User: The target is the anti-sigma factor antagonist from Streptomyces: MSDIPGRSAQSLQVGTTHVVTLSGELDLLAAPALRARLDMLTAGPCPDLVLDLRPVSFVDCSGLGVLCRVRNRVRARHGRLRLVTGSASLRRVLRHAGMAGVFELLPRMPVGVAGPPATDTVDSAVL

The starting minibinder is: MSEEEKRRDIEEALEIHEEFTREAEELIREAGGDREEALRKFSRIHRKHWLRLINSIEDDEVKTEAIHRMIRLFGEGKRELLRKVA

The two are predicted to dock like this:
Amino acid sequence: MSDIPGRSAQSLQVGTTHVVTLSGELDLLAAPALRARLDMLTAGPCPDLVLDLRPVSFVDCSGLGVLCRVRNRVRARHGRLRLVTGSASLRRVLRHAGMAGVFELLPRMPVGVAGPPATDTVDSAVL
Amino acid sequence: MSEEEKRRDIEEALEIHEEFTREAEELIREAGGDREEALRKFSRIHRKHWLRLINSIEDDEVKTEAIHRMIRLFGEGKRELLRKVA
């Protein structure tokens, strides 16, 4: 169920990894809903989370706060957090905000992490 | 790169922080009973000065310090506004 039109966050599970694709603006107005969803996805032990930030157009102090919160939660639970961003400007903002080396930053989605699940021929074939 | 450019960046960052603080304080004083409207206005004030800071400060050290201070100022303003319109 989408919480906010035009600022959709889609989540998908690939094995034990949760993949959340974020879009639009991560600002004061979007932060509460995003935080609540990420809190749910990181409630268990050793959460494994990939945040795809490539569709994000703007991040302010509230957005940075949500990223910091989810990082702290994942770290406290001995999990893994990866951020996917192709934007040099967003990467620079994260560095200046004191988040350099705090996040595992990837230019592309990790191998084996894909969009919506598809029927896998391996399950239907013995070959 | 030059010492003059770094000095100009420092002065501009201070101006941005002061203007954000002034505008946020005025919004808080004038905030009515519409919490959602107040938060929307605060978000717009913050967006304006955040973008000025990101786009106009060139020296990396000055930008890093200015961003950290803006994060603190934003947090303080948000808390005060929420107390007013809660």
């Amino acid at each position: 169920m989408s919480d906010i039109p035009g600022r959709s966050a889609q989540s998908l599970q690939v094995g034990t990894t949760h993949v959340v694709t974020l879009s639009g603006e991560l600002d004061l107005l979007a932060a509460p809903a995003l935080r609540a969803r990420l809190d749910m996805l990181t409630a268990g032990p050793c959460p494994d989370l990939v945040l795809d930030l490539r569709p994000v157009s703007f991040v302010d102090c509230s957005g940075l706060g949500v990223l910091c919160r989810v990082r702290n939660r994942v770290r406290a639970r001995h999990g893994r957090l990866r951020l996917v961003t192709g934007s040099a400007s967003l990467r620079r903002v994260l560095r200046h905000a004191g988040m350099a080396g705090v996040f595992e930053l990837l230019p592309r989605m990790p191998v084996g992490v894909a969009g919506p699940p598809a029927t896998d021929t391996v399950d239907s074939a013995v070959l | 790169m030059s010492e003059e450019e770094k000095r100009r960046d420092i002065e501009e960052a201070l101006e941005i922080h002061e203007e954000f603080t002034r505008e946020a304080e005025e919004l808080i004083r004038e905030a009515g009973g519409d919490r959602e409207e107040a938060l929307r206005k605060f978000s717009r004030i913050h967006r304006k000065h955040w973008l000025r800071l990101i786009n106009s400060i060139e020296d990396d050290e000055v930008k890093t310090e200015a961003i950290h201070r803006m994060i603190r100022l934003f947090g303080e303003g948000k808390r005060e506004l929420l107390r007013k319109v809660a």

Model: All structures and outcomes here are model predictions, untested by experiment.

User: What does the binder edit H46N do?

Model: Computed binding goes down sharply. On binder helix 2, H46 rests against target D60 and C61, whereas asparagine only hydrogen-bonds to that aspartate. In this setting, the bond may not repay the lost packing.

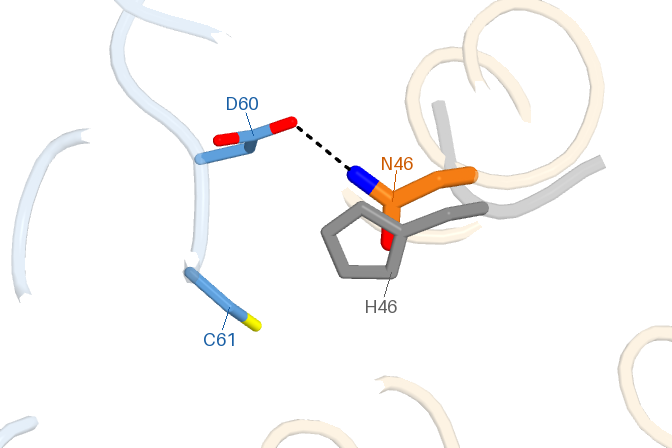
H46N beside target D60 and C61, with the old side chain gray, the new one orange and target residues blue. In every panel, a dashed line is a polar contact in that particular model; the discussion ignores those that don't recur across predictions.

User: And R47Y, next door?

Model: It is predicted to be very harmful. Binder R47 forms a salt bridge with target E25 and leans on target F58. Tyrosine lacks the charge, but the model cannot place this variant reliably, so the cause is uncertain.

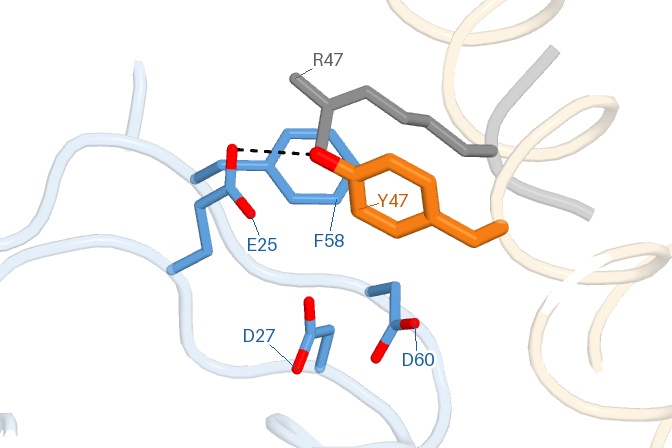
R47Y near target E25, D27, F58 and D60.

User: What about R47A/D60Y/F74P?

Model: This design is far less likely to bind, by the model, and has no dependable pose. The edits replace side chains touching target E25, F58, H96, L28, C61 and S62. Proline may also distort binder helix 3, though no edit can be singled out.

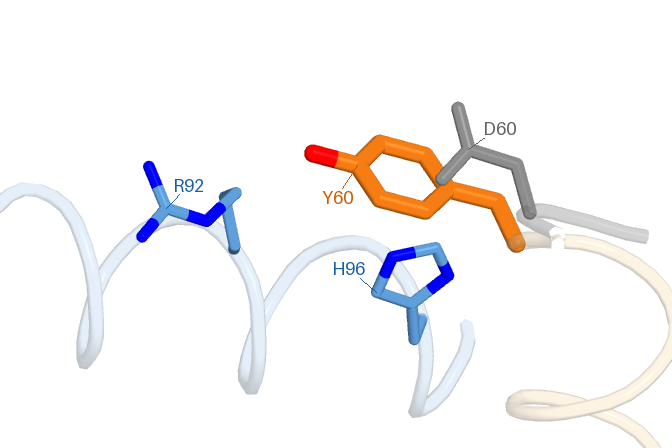
D60Y near target R92 and H96, with the variant overlaid on the earlier pose.

User: How does T64L fare?

Model: A much weaker binder is expected. T64, on binder helix 3, hydrogen-bonds to target H96, which a leucine side chain cannot do. That may be why no convincing complex emerges.

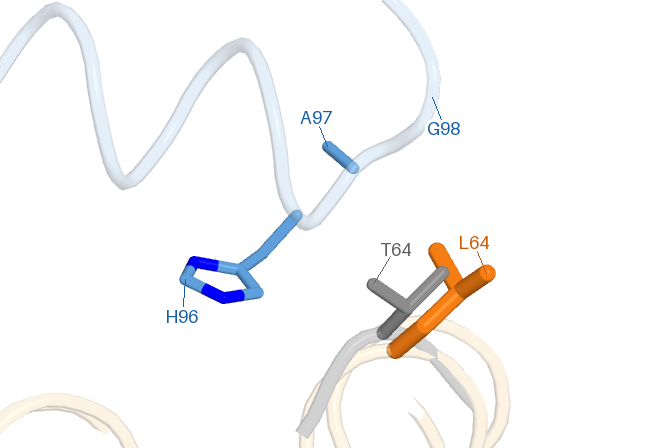
T64L beside target H96, A97 and G98.

User: And S43A/W50L, on helix 2?

Model: Computed binding falls steeply, leaving the placement unclear. Binder S43 only grazes the target, while W50 lies against target F58, D60, C61 and L64 and hydrogen-bonds to the backbone of target V59. This design may depend on those contacts, but the trial does not separate the edits.

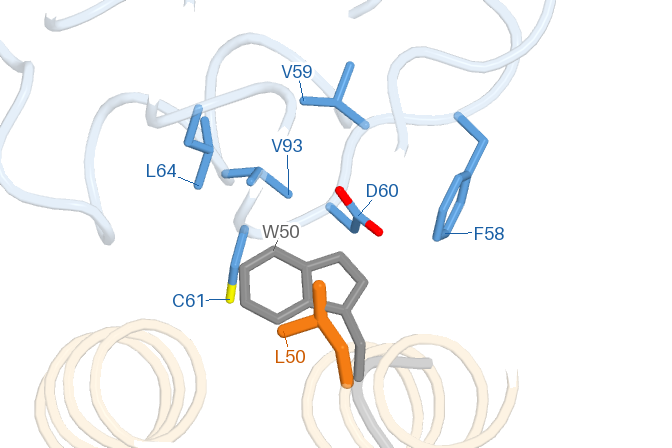
W50L overlaid on the earlier pose, near target F58, V59, D60 and C61.

User: What happens with R47M/K63L/I67V?

Model: The combination is predicted to be very harmful. Binder M47 touches target E25 and D27, but gives up the salt bridge and the contact with target F58. Binder L63 still meets target H96, and V67 still meets target H96 and A97. The listed changes center on binder position 47, without proving it responsible.

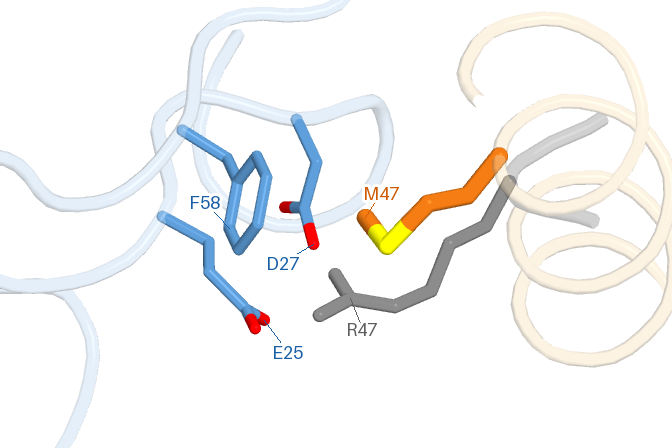
R47M near target E25, D27 and F58.

User: And H46N/D60H?

Model: By the model, binding is much less likely. The original residues touch target D60, C61 and H96, and the variant has no trustworthy pose to compare. H46N is already damaging alone, so the part played by D60H is unknown.

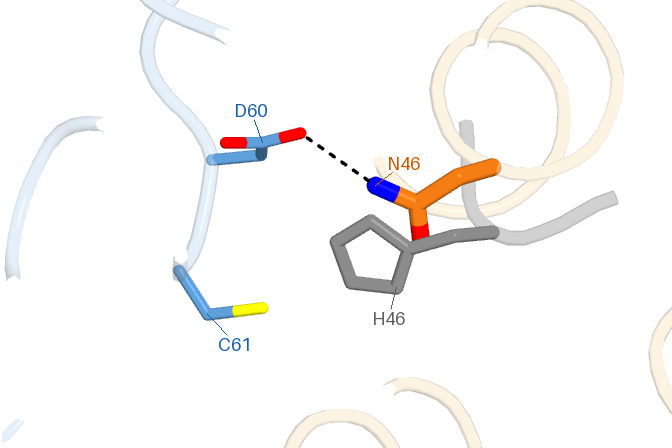
H46N next to target D60 and C61.

User: What about H46N/D60E/K63F?

Model: Computed binding goes up, and this becomes the incumbent. Binder positions 60 and 63 previously touched only target H96. Now the longer E60 forms a salt bridge with target R92 and a hydrogen bond with target H96, while the F63 ring covers target R92, V93 and H96. The binder backbone at I57 and E58 also bonds to that arginine. Binder N46 makes little contact, so the helix 3 edits plausibly supply the gain between them.

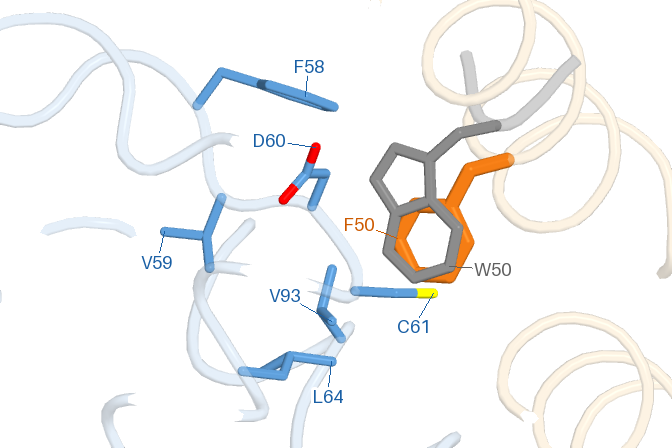
W50F among target F58, V59, D60 and C61.



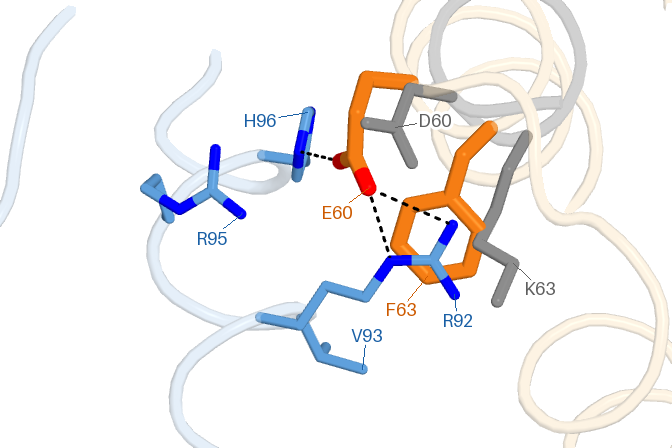
D60E/K63F beside target R92, V93, R95 and H96.

User: Stepping back to the trial just before that one, what does W50F do to the starting design?

Model: It is expected to make a far weaker binder, with no reliable placement. Phenylalanine lacks the ring NH that lets tryptophan bond to the backbone of target V59, and offers less surface to target F58, D60, C61 and L64. Either loss may matter in that background.

User: Returning to the incumbent with H46N/D60E/K63F, how does F42S/I57Q fare?

Model: It is predicted to be very harmful, and no clear complex forms. Binder F42 barely reaches target L28, and the binder's loop residue I57 bonds to target R92 through its backbone. Making both side chains polar may unsettle the binder's own fold.

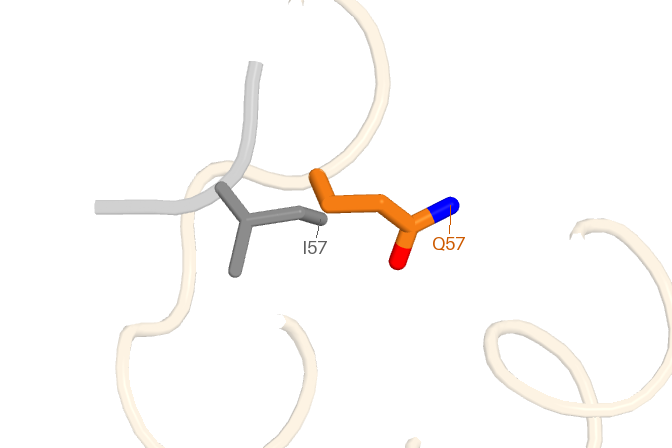
I57Q, with no target residue close enough to draw.

User: And R35E?

Model: Computed binding drops a long way. Neither residue at this helix 2 position touches the target steadily. Elsewhere, binder S43 gains a hydrogen bond to target D27, while some packing on target L28, L64 and S62 disappears. These indirect shifts do not clearly explain so large a fall.

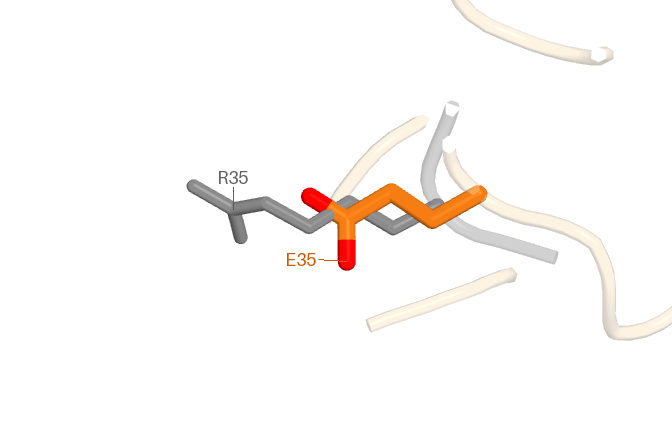
R35E, with no target residue near enough to show.

User: What does E60R/F63L do?

Model: The model makes it far less likely to bind. Both new residues touch only target H96, giving up the salt bridge to target R92, the hydrogen bond to target H96 and the ring's wider coverage. Charge repulsion and a smaller hydrophobic surface could both contribute.

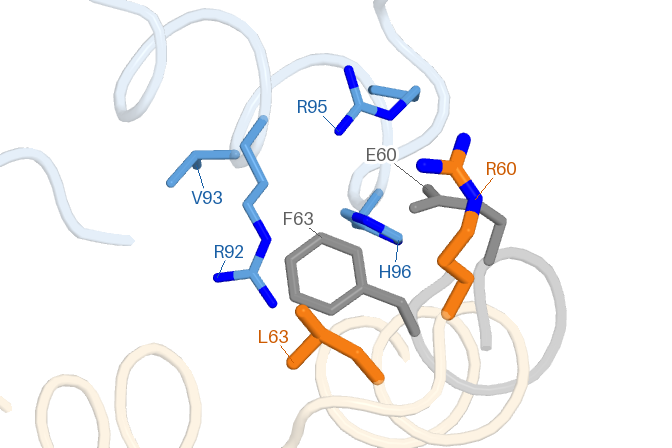
E60R/F63L near target R92, V93, R95 and H96.

User: What about W50L alone?

Model: It is predicted to be helpful, and joins the incumbent. Leucine keeps tryptophan's contacts with target D60 and C61, but loses target F58, V59, L64 and V93. Meanwhile binder S43 hydrogen-bonds to target D60, binder N46 bonds to the backbone of target C61, and binder L39 reaches target L29. The smaller side chain may let helix 2 settle differently. The contrast with S43A/W50L could reflect that variant's lack of both S43 and N46, or of the helix 3 edits.

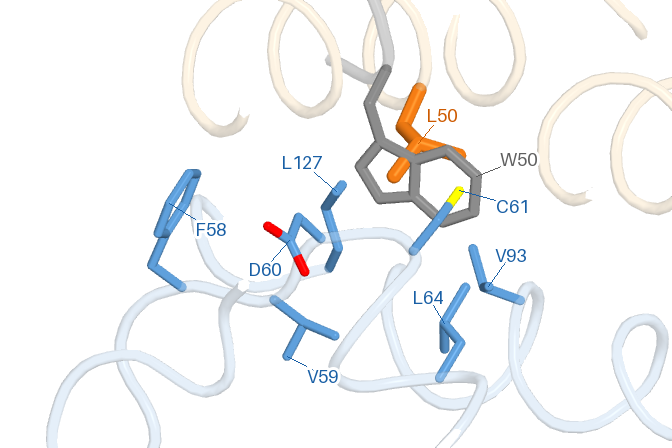
W50L among target F58, V59, D60, C61, L64 and V93.

User: And R47K?

Model: It is predicted to be harmless, with no real gain, so the incumbent stands. Binder R47 now touches only target F58. Lysine keeps that contact and adds a salt bridge to target E25, which apparently brings little net benefit here.

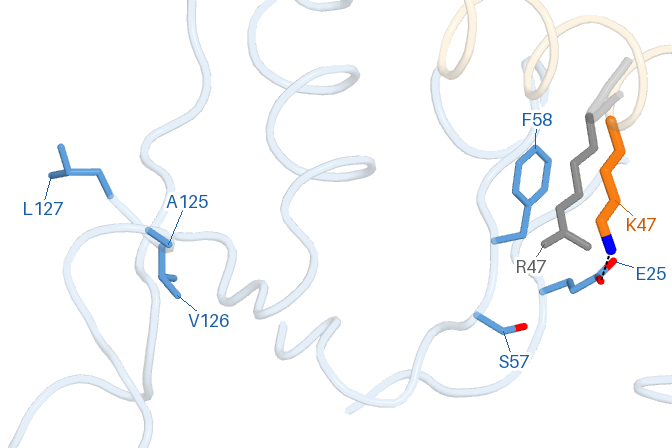
R47K near target E25, S57 and F58.

User: How does N46Q do?

Model: Computed binding goes down heavily, and the pose becomes uncertain. Binder N46 sits against target C61 and bonds to its backbone. Glutamine carries the same amide one carbon farther out, perhaps too far for that fit.

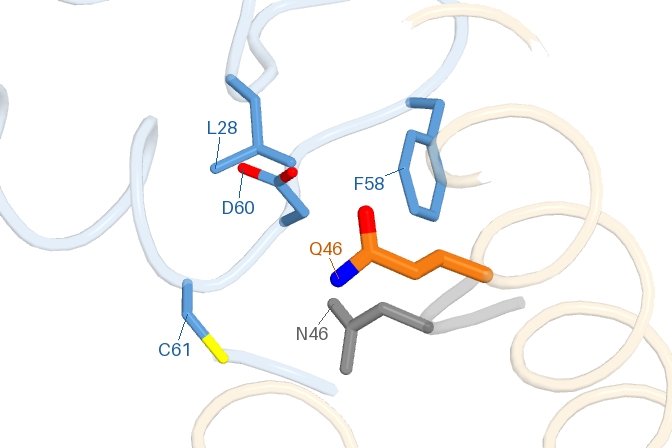
N46Q beside target L28, F58, D60 and C61.

User: And R47D/I57R/F63Y?

Model: A much weaker binder is expected, with no credible pose. The original residues meet target F58, R92, V93 and H96. The new aspartate could repel target E25, the arginine could repel target R92, and tyrosine's hydroxyl could crowd the interface, but these effects cannot be separated.

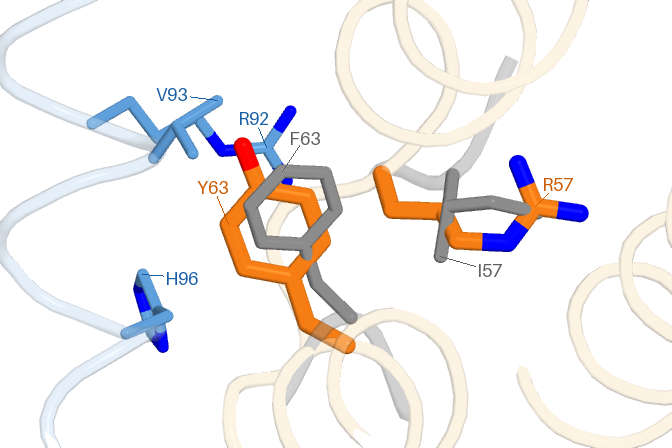
I57R/F63Y overlaid on the earlier pose, near target R92, V93 and H96.

User: What happens with T64S/F74Y?

Model: This design is more likely to bind, by the model, and both helix 3 edits are kept. Binder S64 preserves threonine's hydrogen bond to target H96 and also nestles against it. Binder Y74 loses phenylalanine's contact with target D60, but stays on target C61 and S62 and adds a hydrogen bond to that serine. Either edit could account for the gain.

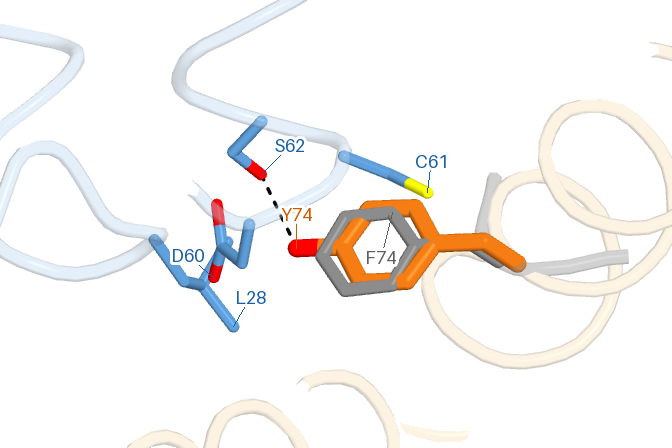
F74Y beside target L28, D60, C61 and S62.

User: Which design is best overall?

Model: The one carrying H46N/W50L/D60E/K63F/T64S/F74Y, which has a confidently modelled interface and is expected to bind far more strongly than the start: MSEEEKRRDIEEALEIHEEFTREAEELIREAGGDREEALRKFSRINRKHLLRLINSIEDEEVFSEAIHRMIRLYGEGKRELLRKVA

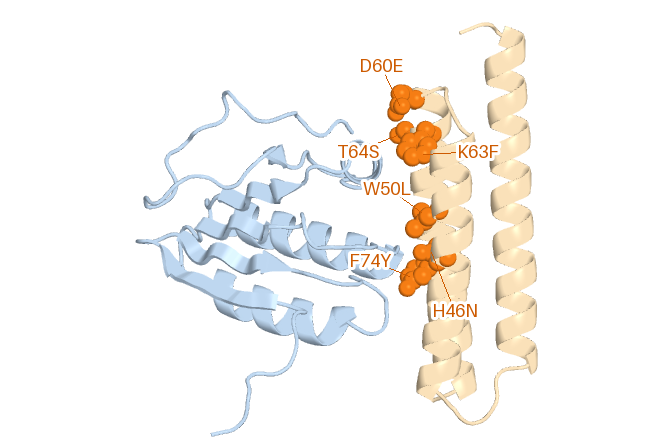
The final complex, with the target pale blue, the binder pale orange and side chains that differ from the start as orange spheres.

User: What does this target want from a binder?

Model: The predictions favor covering two patches. At the target's helical R92, V93 and H96, they favor glutamate at binder position 60 together with phenylalanine at 63, a small hydroxyl side chain at 64, and a loop backbone available to target R92.

Around target D60, C61 and S62, they favor serine at binder position 43, asparagine at 46, leucine at 50 and an aromatic residue at 74, with binder L39 covering target L28 and L29. Binder position 47 accepts arginine or lysine beside target F58.

The predictions disfavor leucine at binder position 64, glutamine at 46, tyrosine at 47, phenylalanine at 50 and charge reversal at 35, each in the background tried. Context matters: H46N and W50L both appear in poorly rated variants, yet both belong to the best predicted design.